Researcher: The target is a TonB-dependent receptor from Vulcanimicrobium alpinum, possibly just one domain of it: MVLMGAKGCENPNGQGVADFGSVTGRVVDAKSLQPIGAFTVAIGGQSRTVSPAQKGAFSVDKVPAGTQTLTIYAIGYQTYSLPGVVVQKDQTTVVPQDIGIVSTAPQ

The starting design is an 89-residue minibinder: NNEEDDEESEEKIKDFQNFEKIAVIQIRELMKLPSKYSSELLDQAVDILKTIFEIKLDIFEGKPKKKLLKKIKKVMKKFMDFIEDVNNQ

Predicted starting complex, target first:
């Protein structure tokens, strides 16, 4: 069903008609390249804590459409931010490369 | 007819239940070595655990979902701040 090319349905000032999409990706230790056990992903005012069972994979739904910054929080790792993630209505944005995060250990 | 709001609320509460399990485990592991952390960090950890348990009780008692979501958002923010503070000590 092609959305009637009319984009005039958008409401630039209204939160109640905001468009949403999804973002997926995978997080690894930048040095070992192994999946991160547990971490929190924040993007577009949404946040999600990811369990070790997901082997570094994350999926965040209901992310406001537009250009967003994705941030990863994990104990023992430097906070990582990825600006410029473009989220489109009813689409899933795939971060194309594993996100390597850097341990805070002095080594 | 707030089907969209109800779906968002249920998703966020499910997310909190996953968050709670992970956060409680991680904080308890840190608190096994309390001399490694400042008293301020330990106070943050206790506050987060207390808030998590308050939210669990509120869910069990069927408190209004709008109030629950506000508390959940706040405690997850506290936990993200805590993670950064732990990492930067």
């Amino acid at each position: 069903m092609v959305l009637m090319g009319a984009k005039g349905c958008e409401n630039p000032n209204g939160q109640g008609v905001a468009d949403f999409g999804s973002v997926t990706g995978r997080v690894v230790d930048a040095k070992s390249l192994q999946p991160i056990g547990a971490f929190t992903v924040a993007i577009g005012g949404q946040s999600r804590t990811v369990s070790p069972a997901q082997k570094g994979a994350f999926s965040v739904d209901k992310v406001p459409a537009g250009t967003q910054t994705l941030t990863i929080y994990a104990i023992g790792y430097q906070t990582y931010s990825l600006p410029g993630v473009v989220v489109q209505k009813d689409q899933t944005t795939v971060v194309p490369q594993d996100i390597g995060i850097v341990s805070t250990a002095p080594q | 007819n707030n089907e969209e709001d109800d779906e968002e609320s249920e998703e966020k509460i499910k997310d909190f239940q996953n968050f709670e399990k992970i956060a409680v485990i991680q904080i308890r592991e840190l608190m096994k070595l309390p001399s490694k952390y400042s008293s301020e960090l330990l106070d943050q950890a206790v506050d987060i655990l207390k808030t998590i348990f308050e939210i669990k009780l509120d869910i069990f008692e069927g408190k209004p979902k709008k109030k629950l979501l506000k508390k959940i958002k706040k405690v997850m923010k506290k936990f993200m701040d805590f993670i950064e503070d732990v990492n930067n000590q």

Where do they meet?

Modeller: On target strands carrying Thr40, Ser47 to Thr49 and Tyr73, and the loop from Ala74 to Tyr77. The binder lays its first and third helices across this surface. All structures and binding effects here are computed, not measured.

Researcher: Is the binder mutation pair Met80Gln/Glu84Asp an upgrade?

Modeller: No, a large predicted downgrade. In the third helix, Met80 rests on the target's Thr40, Ser47 and Tyr73, while Glu84 lies against Tyr73 and hydrogen-bonds to Thr79. Glutamine is more polar and aspartate shorter, so either could disturb this patch. The variant finds no reliable placement.

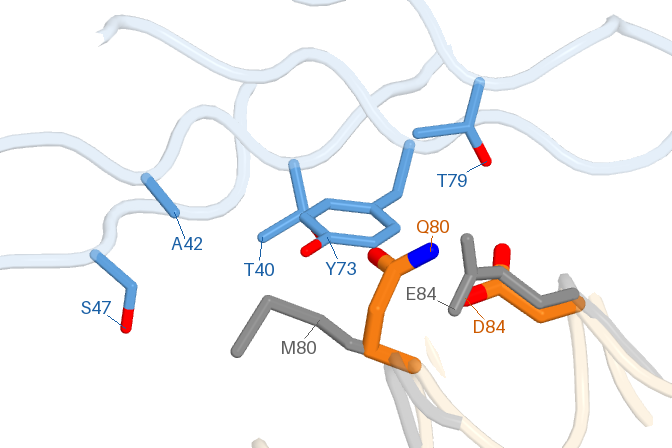
Met80Gln/Glu84Asp, overlaid on the earlier pose near Thr40, Tyr73 and Thr79, with old side chains gray, new ones orange and target residues blue. Only one of the repeated predictions is pictured each time, with dashes for its possible hydrogen bonds; only those that persist from model to model count as bonds in the text.

Researcher: Will Met80Tyr/Asn87Ser let the binder engage the target more strongly?

Modeller: No, far less strongly in the prediction, with no convincing pose. Asn87, further along the third helix, hydrogen-bonds to the target backbone at Ala74, Gly76 and Tyr77. Serine probably cannot reproduce that network, and tyrosine may crowd position 80.

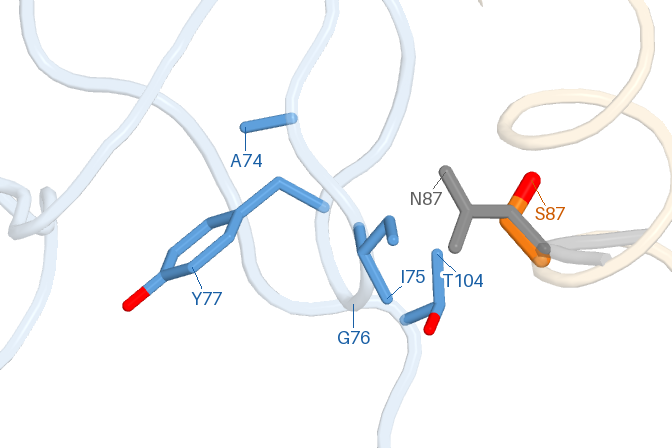
Asn87Ser, overlaid on the earlier pose beside target residues Ala74 to Tyr77.

Researcher: Describe the binding consequence of Met76Asn/Met80Tyr.

Modeller: Decline, and the predicted drop is steep. Both methionines lean on the target's Ser47. One becomes short and polar, the other a rigid ring, and the placement turns uncertain. Tyr80 recurs, which casts suspicion on it without isolating it.

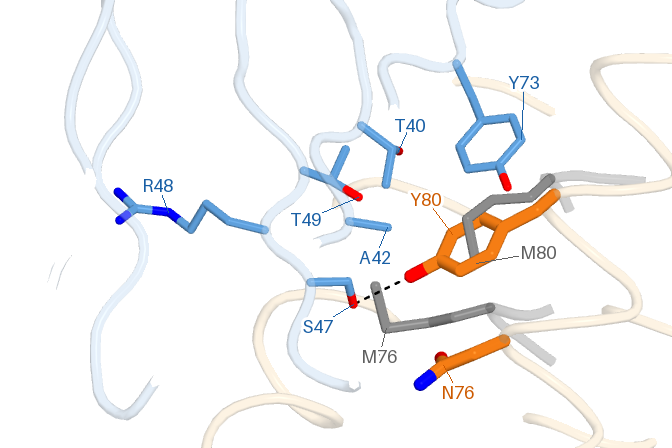
Met76Asn/Met80Tyr near target Thr40, Ser47 and Tyr73.

Researcher: Does binding survive Glu11Ala/Leu30Tyr intact?

Modeller: No, it is predicted to weaken sharply, leaving no dependable pose. Both sit in the first helix. Removing Glu11 should relieve repulsion from the target's Asp61, and Leu30 only grazes Ile75, so the contacts don't explain this loss.

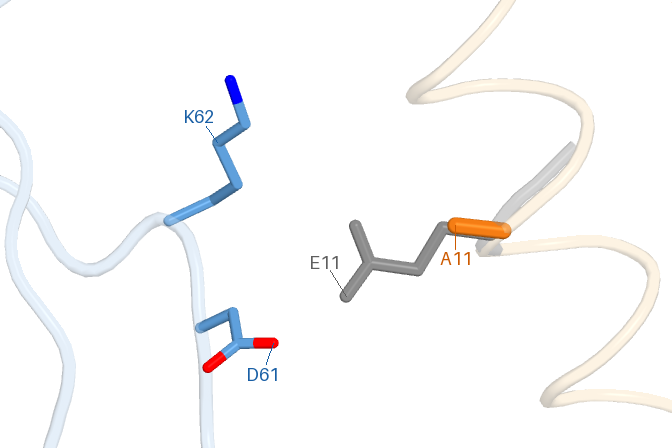
Glu11Ala near target Asp61 and Lys62.

Researcher: Does Met76Arg/Asn87Tyr show enhanced affinity over the working design, still our starting sequence?

Modeller: No, computed affinity is greatly diminished, and the pose is unresolved. Arginine brings a bulky charged group toward the target's Ser47, while tyrosine removes the compact amide that bonds to the loop. Either could be responsible.

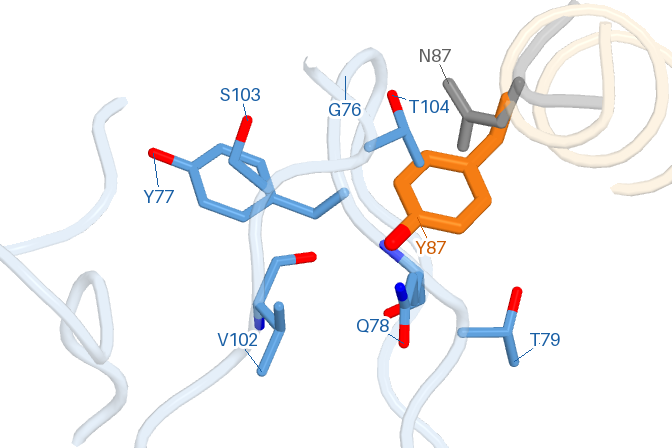
Asn87Tyr, overlaid on the earlier pose near target Gly76, Tyr77 and Thr104.

Researcher: Is Asn18Glu/Met76Lys an upgrade?

Modeller: Yes, a predicted upgrade, and it becomes the working design. Position 18, in the first helix, gives up its hydrogen bond to the target's Thr49 backbone and makes no lasting contact. But where Met76 simply rested on Ser47, Lys76 hydrogen-bonds to its backbone, a job suited to an amine on a long, flexible chain. The binder's Ile22 also gains contact with target Val50. These gains may outweigh the lost bond, though neither mutation can be credited alone.

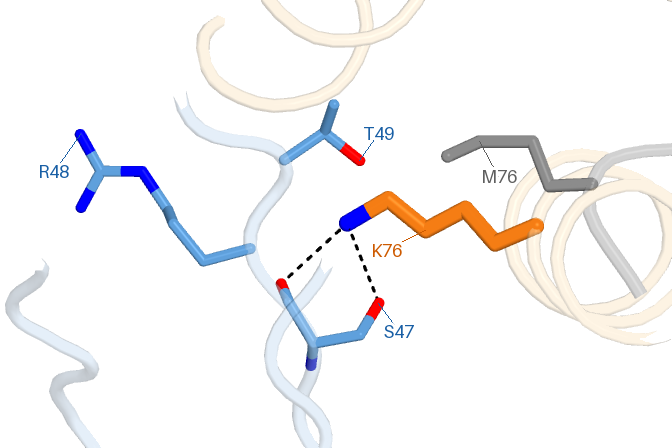
Met76Lys beside target Ser47, Arg48 and Thr49.

Researcher: Will Met80Phe/Asn87Leu make the binder engage more strongly?

Modeller: No, much less strongly, as modelled, and no credible pose emerges. Leucine is about asparagine's size, but its side chain cannot hydrogen-bond to the target loop. Phenylalanine again puts a ring at 80, where it may fit poorly between the target's Thr40 and Tyr73.

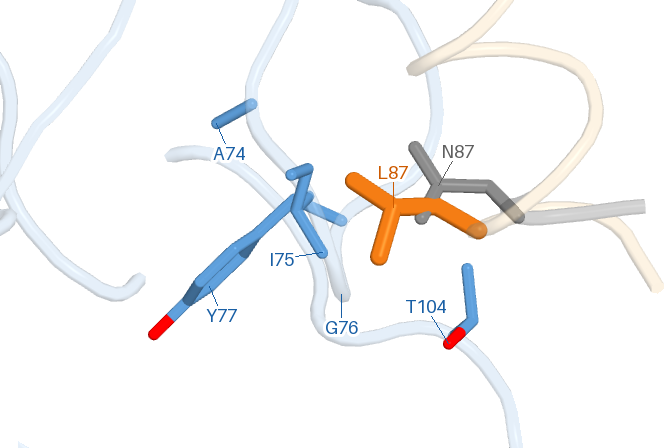
Asn87Leu, overlaid on the earlier pose beside target Ala74 to Tyr77.

Researcher: And Lys12Gln/Ile83Ala?

Modeller: Decline, a large predicted one. Ile83, in the third helix, covers the target's Tyr73, Ala74 and Ile75, whereas alanine just brushes Ile75. In the first helix, Gln12 hydrogen-bonds to target Gln46, which lysine hardly reached, and Asp15 and Glu18 gain hydrogen bonds too. However, Asp15 loses its salt bridge to target Arg48, and the previous gains at Ile22 and Lys76 disappear. I infer that the new polar contacts cannot make up for the lost hydrophobic packing and these other losses.

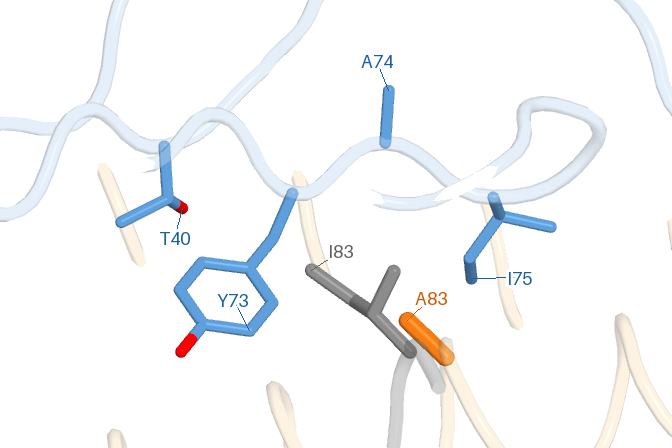
Ile83Ala facing target Tyr73, Ala74 and Ile75.

Researcher: Does binding survive Lys12His/Asn87Met intact?

Modeller: No, predicted binding weakens severely, with no settled placement. Lys12 has little contact to lose, so the likelier cause is Met87, which cannot replace asparagine's bonds to the target backbone.

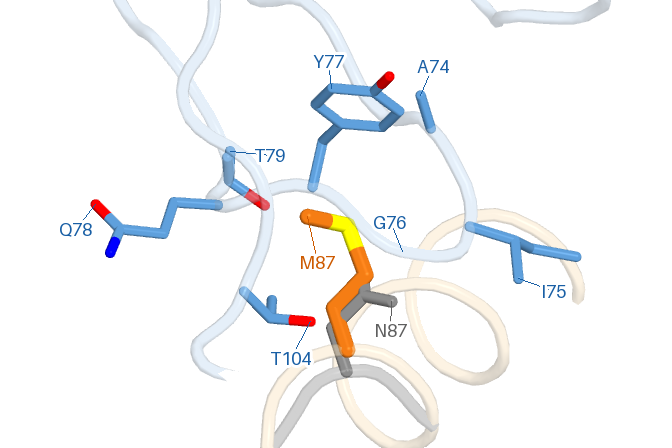
Asn87Met, overlaid on the earlier pose near target Ala74 to Tyr77 and Thr104.

Researcher: Does Lys77Gln/Met80Ile show enhanced affinity over the working design?

Modeller: Yes, predicted affinity is enhanced, and both mutations carry forward. The binder's position 77, in the third helix, has no persistent target contact before or after. Ile80 keeps methionine's packing against the target's Thr40 and Tyr73 while letting go of Ser47. A compact, branched hydrophobic group may fit more snugly, although Gln77 could contribute indirectly.

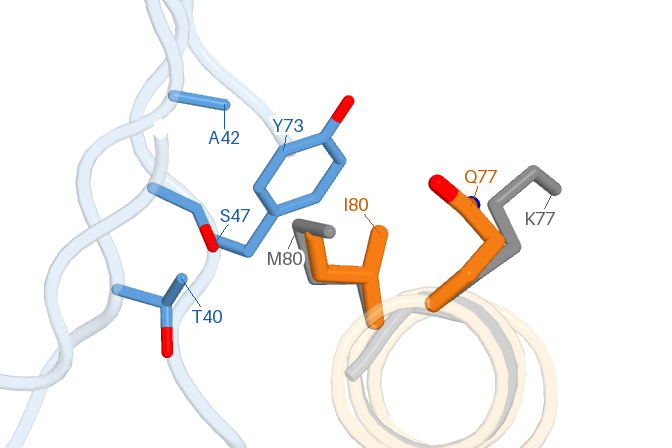
Lys77Gln/Met80Ile with target Thr40, Ser47 and Tyr73.

Researcher: Is Ile83Asn/Asn87Thr an upgrade?

Modeller: No, a major predicted downgrade, without a trustworthy pose. Asparagine puts a polar group where Ile83 covers the target's Tyr73 and Ile75, and threonine lacks the amide that bonds to the loop. Both changes plausibly loosen the third helix's grip.

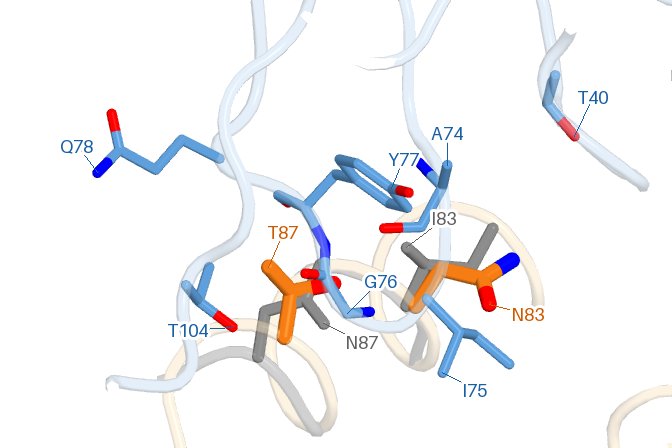
Ile83Asn/Asn87Thr, overlaid on the earlier pose near target Thr40 and Ala74 to Tyr77.

Researcher: Will Ile22Arg/Gln26Met let it engage the target more strongly?

Modeller: No, far less strongly by prediction, and the docking is uncertain. In the first helix, Ile22 sits on the target's Thr49, Val50 and Ser51, and Gln26 on Ala38 and Ile75. Arginine may be too long and charged for the spot at 22, especially with target Arg48 nearby, but Met26 could share the blame.

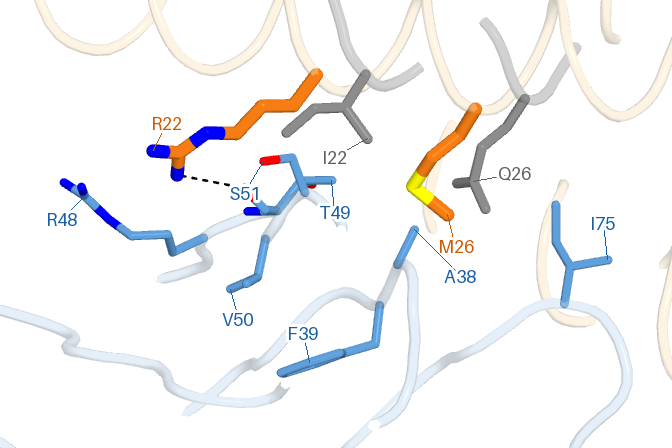
Ile22Arg/Gln26Met near target Ala38, Thr49 to Ser51 and Ile75.

Researcher: A verdict on Phe19Tyr/Glu84Lys?

Modeller: Decline, and a large one as computed. In the first helix, Tyr19 actually makes fuller contact with the target's Thr49 than phenylalanine does. Lys84 still lies against Tyr73 but loses the hydrogen bond to Thr79. That bond or the charge reversal may matter, though the added hydroxyl at 19 cannot be ruled out.

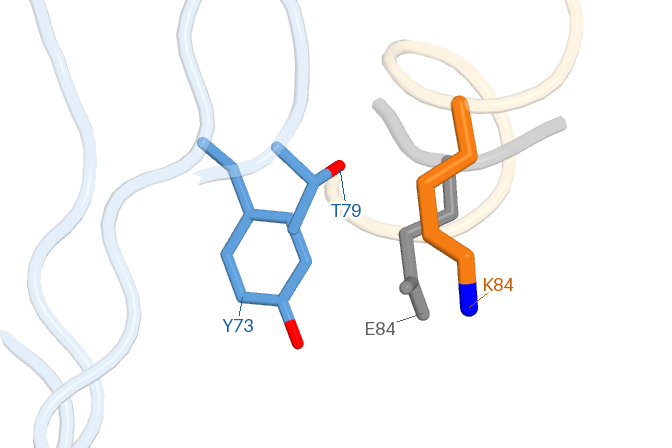
Glu84Lys beside target Tyr73 and Thr79.

Researcher: Does binding survive Ile80Met/Asn87Arg intact?

Modeller: No, it weakens drastically in the prediction, and no firm pose remains. Methionine at 80 was compatible with docking earlier, so suspicion falls mainly on Arg87. Arginine donates hydrogen bonds, but it is much longer than asparagine and cannot accept them, which probably mismatches the target loop.

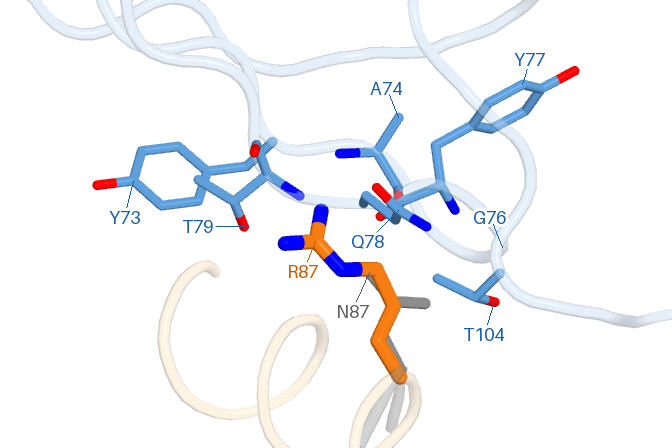
Asn87Arg, overlaid on the earlier pose near target Ala74, Gly76 and Tyr77.

Researcher: Does Glu20Ala/Phe53Lys show enhanced affinity over the working design?

Modeller: Yes, modelled affinity is enhanced, and this becomes the working design. Neither position 20 in the first helix nor 53 in the second keeps contact with the target, before or after, so contacts offer no explanation. Alanine favors helices and the pair makes the binder less negative, but any link to the gain is conjecture.

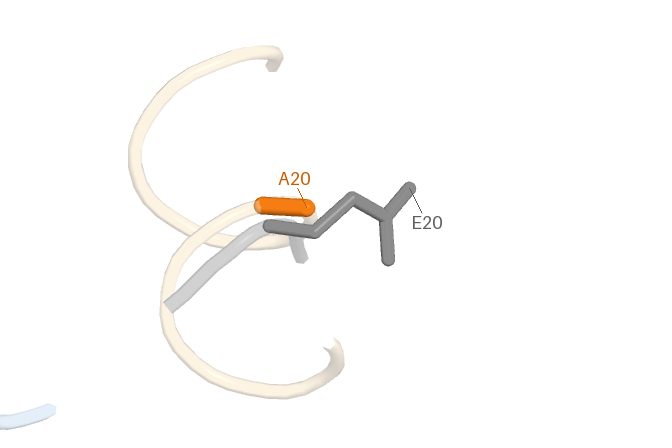
Glu20Ala, with no target residue close enough to draw.

Researcher: Is Gln26Lys/Ile83Phe an upgrade?

Modeller: No, a large predicted downgrade, and the binder sits differently. Lys26 leaves the target's Ala38, lies against Tyr73, Ala74 and Ile75, and hydrogen-bonds to the backbone of Ala74 and Tyr77. Phe83 retains only Tyr73 of isoleucine's partners. The ring may be too bulky for the original fit, or lysine may draw the first helix toward the loop.

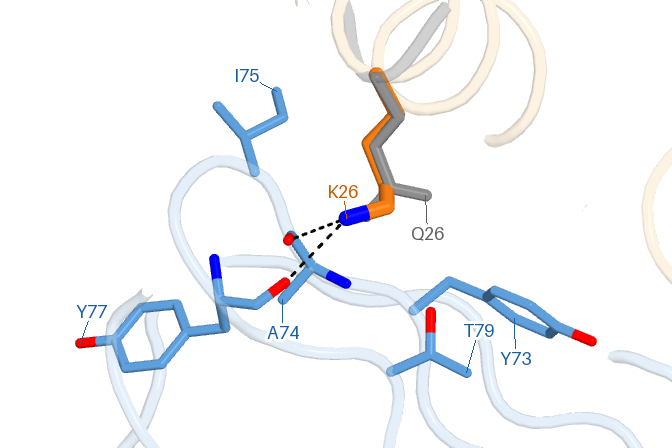
Gln26Lys near target Tyr73, Ala74, Ile75 and Tyr77, with the old binder overlaid on the new pose.

Researcher: Will Asp15Gln/Gln17Tyr let the binder engage more strongly?

Modeller: No, about as strongly in the prediction, so the working design stays. In the first helix, Gln15 rests against the target's Arg48 instead of forming a salt bridge, and position 17 remains out of contact. The binder's Lys12 gains a hydrogen bond to target Gln46, which may compensate. The salt bridge appears replaceable here.

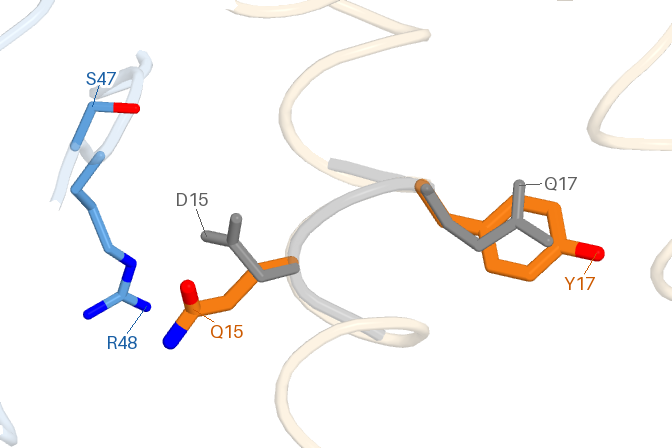
Asp15Gln/Gln17Tyr near target Ser47 and Arg48.

Researcher: Which design comes out best overall?

Modeller: The one carrying Asn18Glu/Glu20Ala/Phe53Lys/Met76Lys/Lys77Gln/Met80Ile. It is predicted to bind far better than the start, with a confidently modelled interface.

Its sequence is: NNEEDDEESEEKIKDFQEFAKIAVIQIRELMKLPSKYSSELLDQAVDILKTIKEIKLDIFEGKPKKKLLKKIKKVKQKFIDFIEDVNNQ

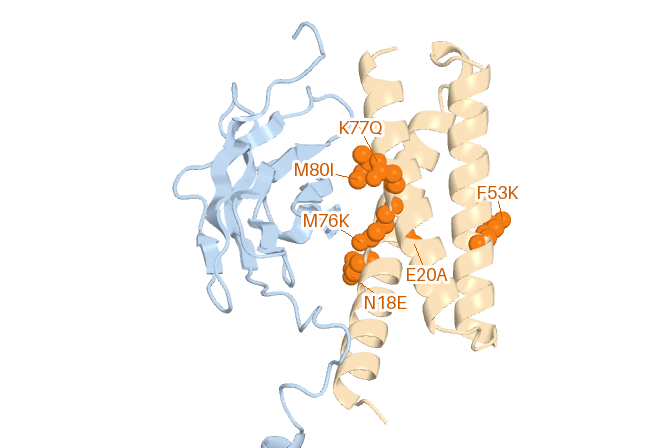
The final complex, with the target pale blue, the binder pale orange and side chains that differ from the start as orange spheres.

Researcher: So what does this target want from a binder?

Modeller: The predictions favor a third helix combining compact hydrophobic packing with bonds to the target backbone. That means isoleucine at 80 against the target's Thr40 and Tyr73, and at 83 against Tyr73 to Ile75. Around them, the binder's Lys76 reaches the Ser47 backbone, Glu84 bonds to Thr79, and Asn87 supplies a small amide that can both donate and accept hydrogen bonds along the loop.

On the first helix, they favor keeping hydrophobic Phe19 and Ile22 over the target's Thr49 to Ser51, and Gln26 against Ala38 and Ile75. Position 15 can meet target Arg48 with either aspartate or glutamine.

They disfavor replacing Asn87, putting rings or glutamine at 80, making 83 smaller, polar or aromatic, placing a positive charge at 22, and shortening Glu84 or reversing its charge. Every round pairs its mutations, so these preferences are inferences, best supported where the pattern repeats, as at Asn87.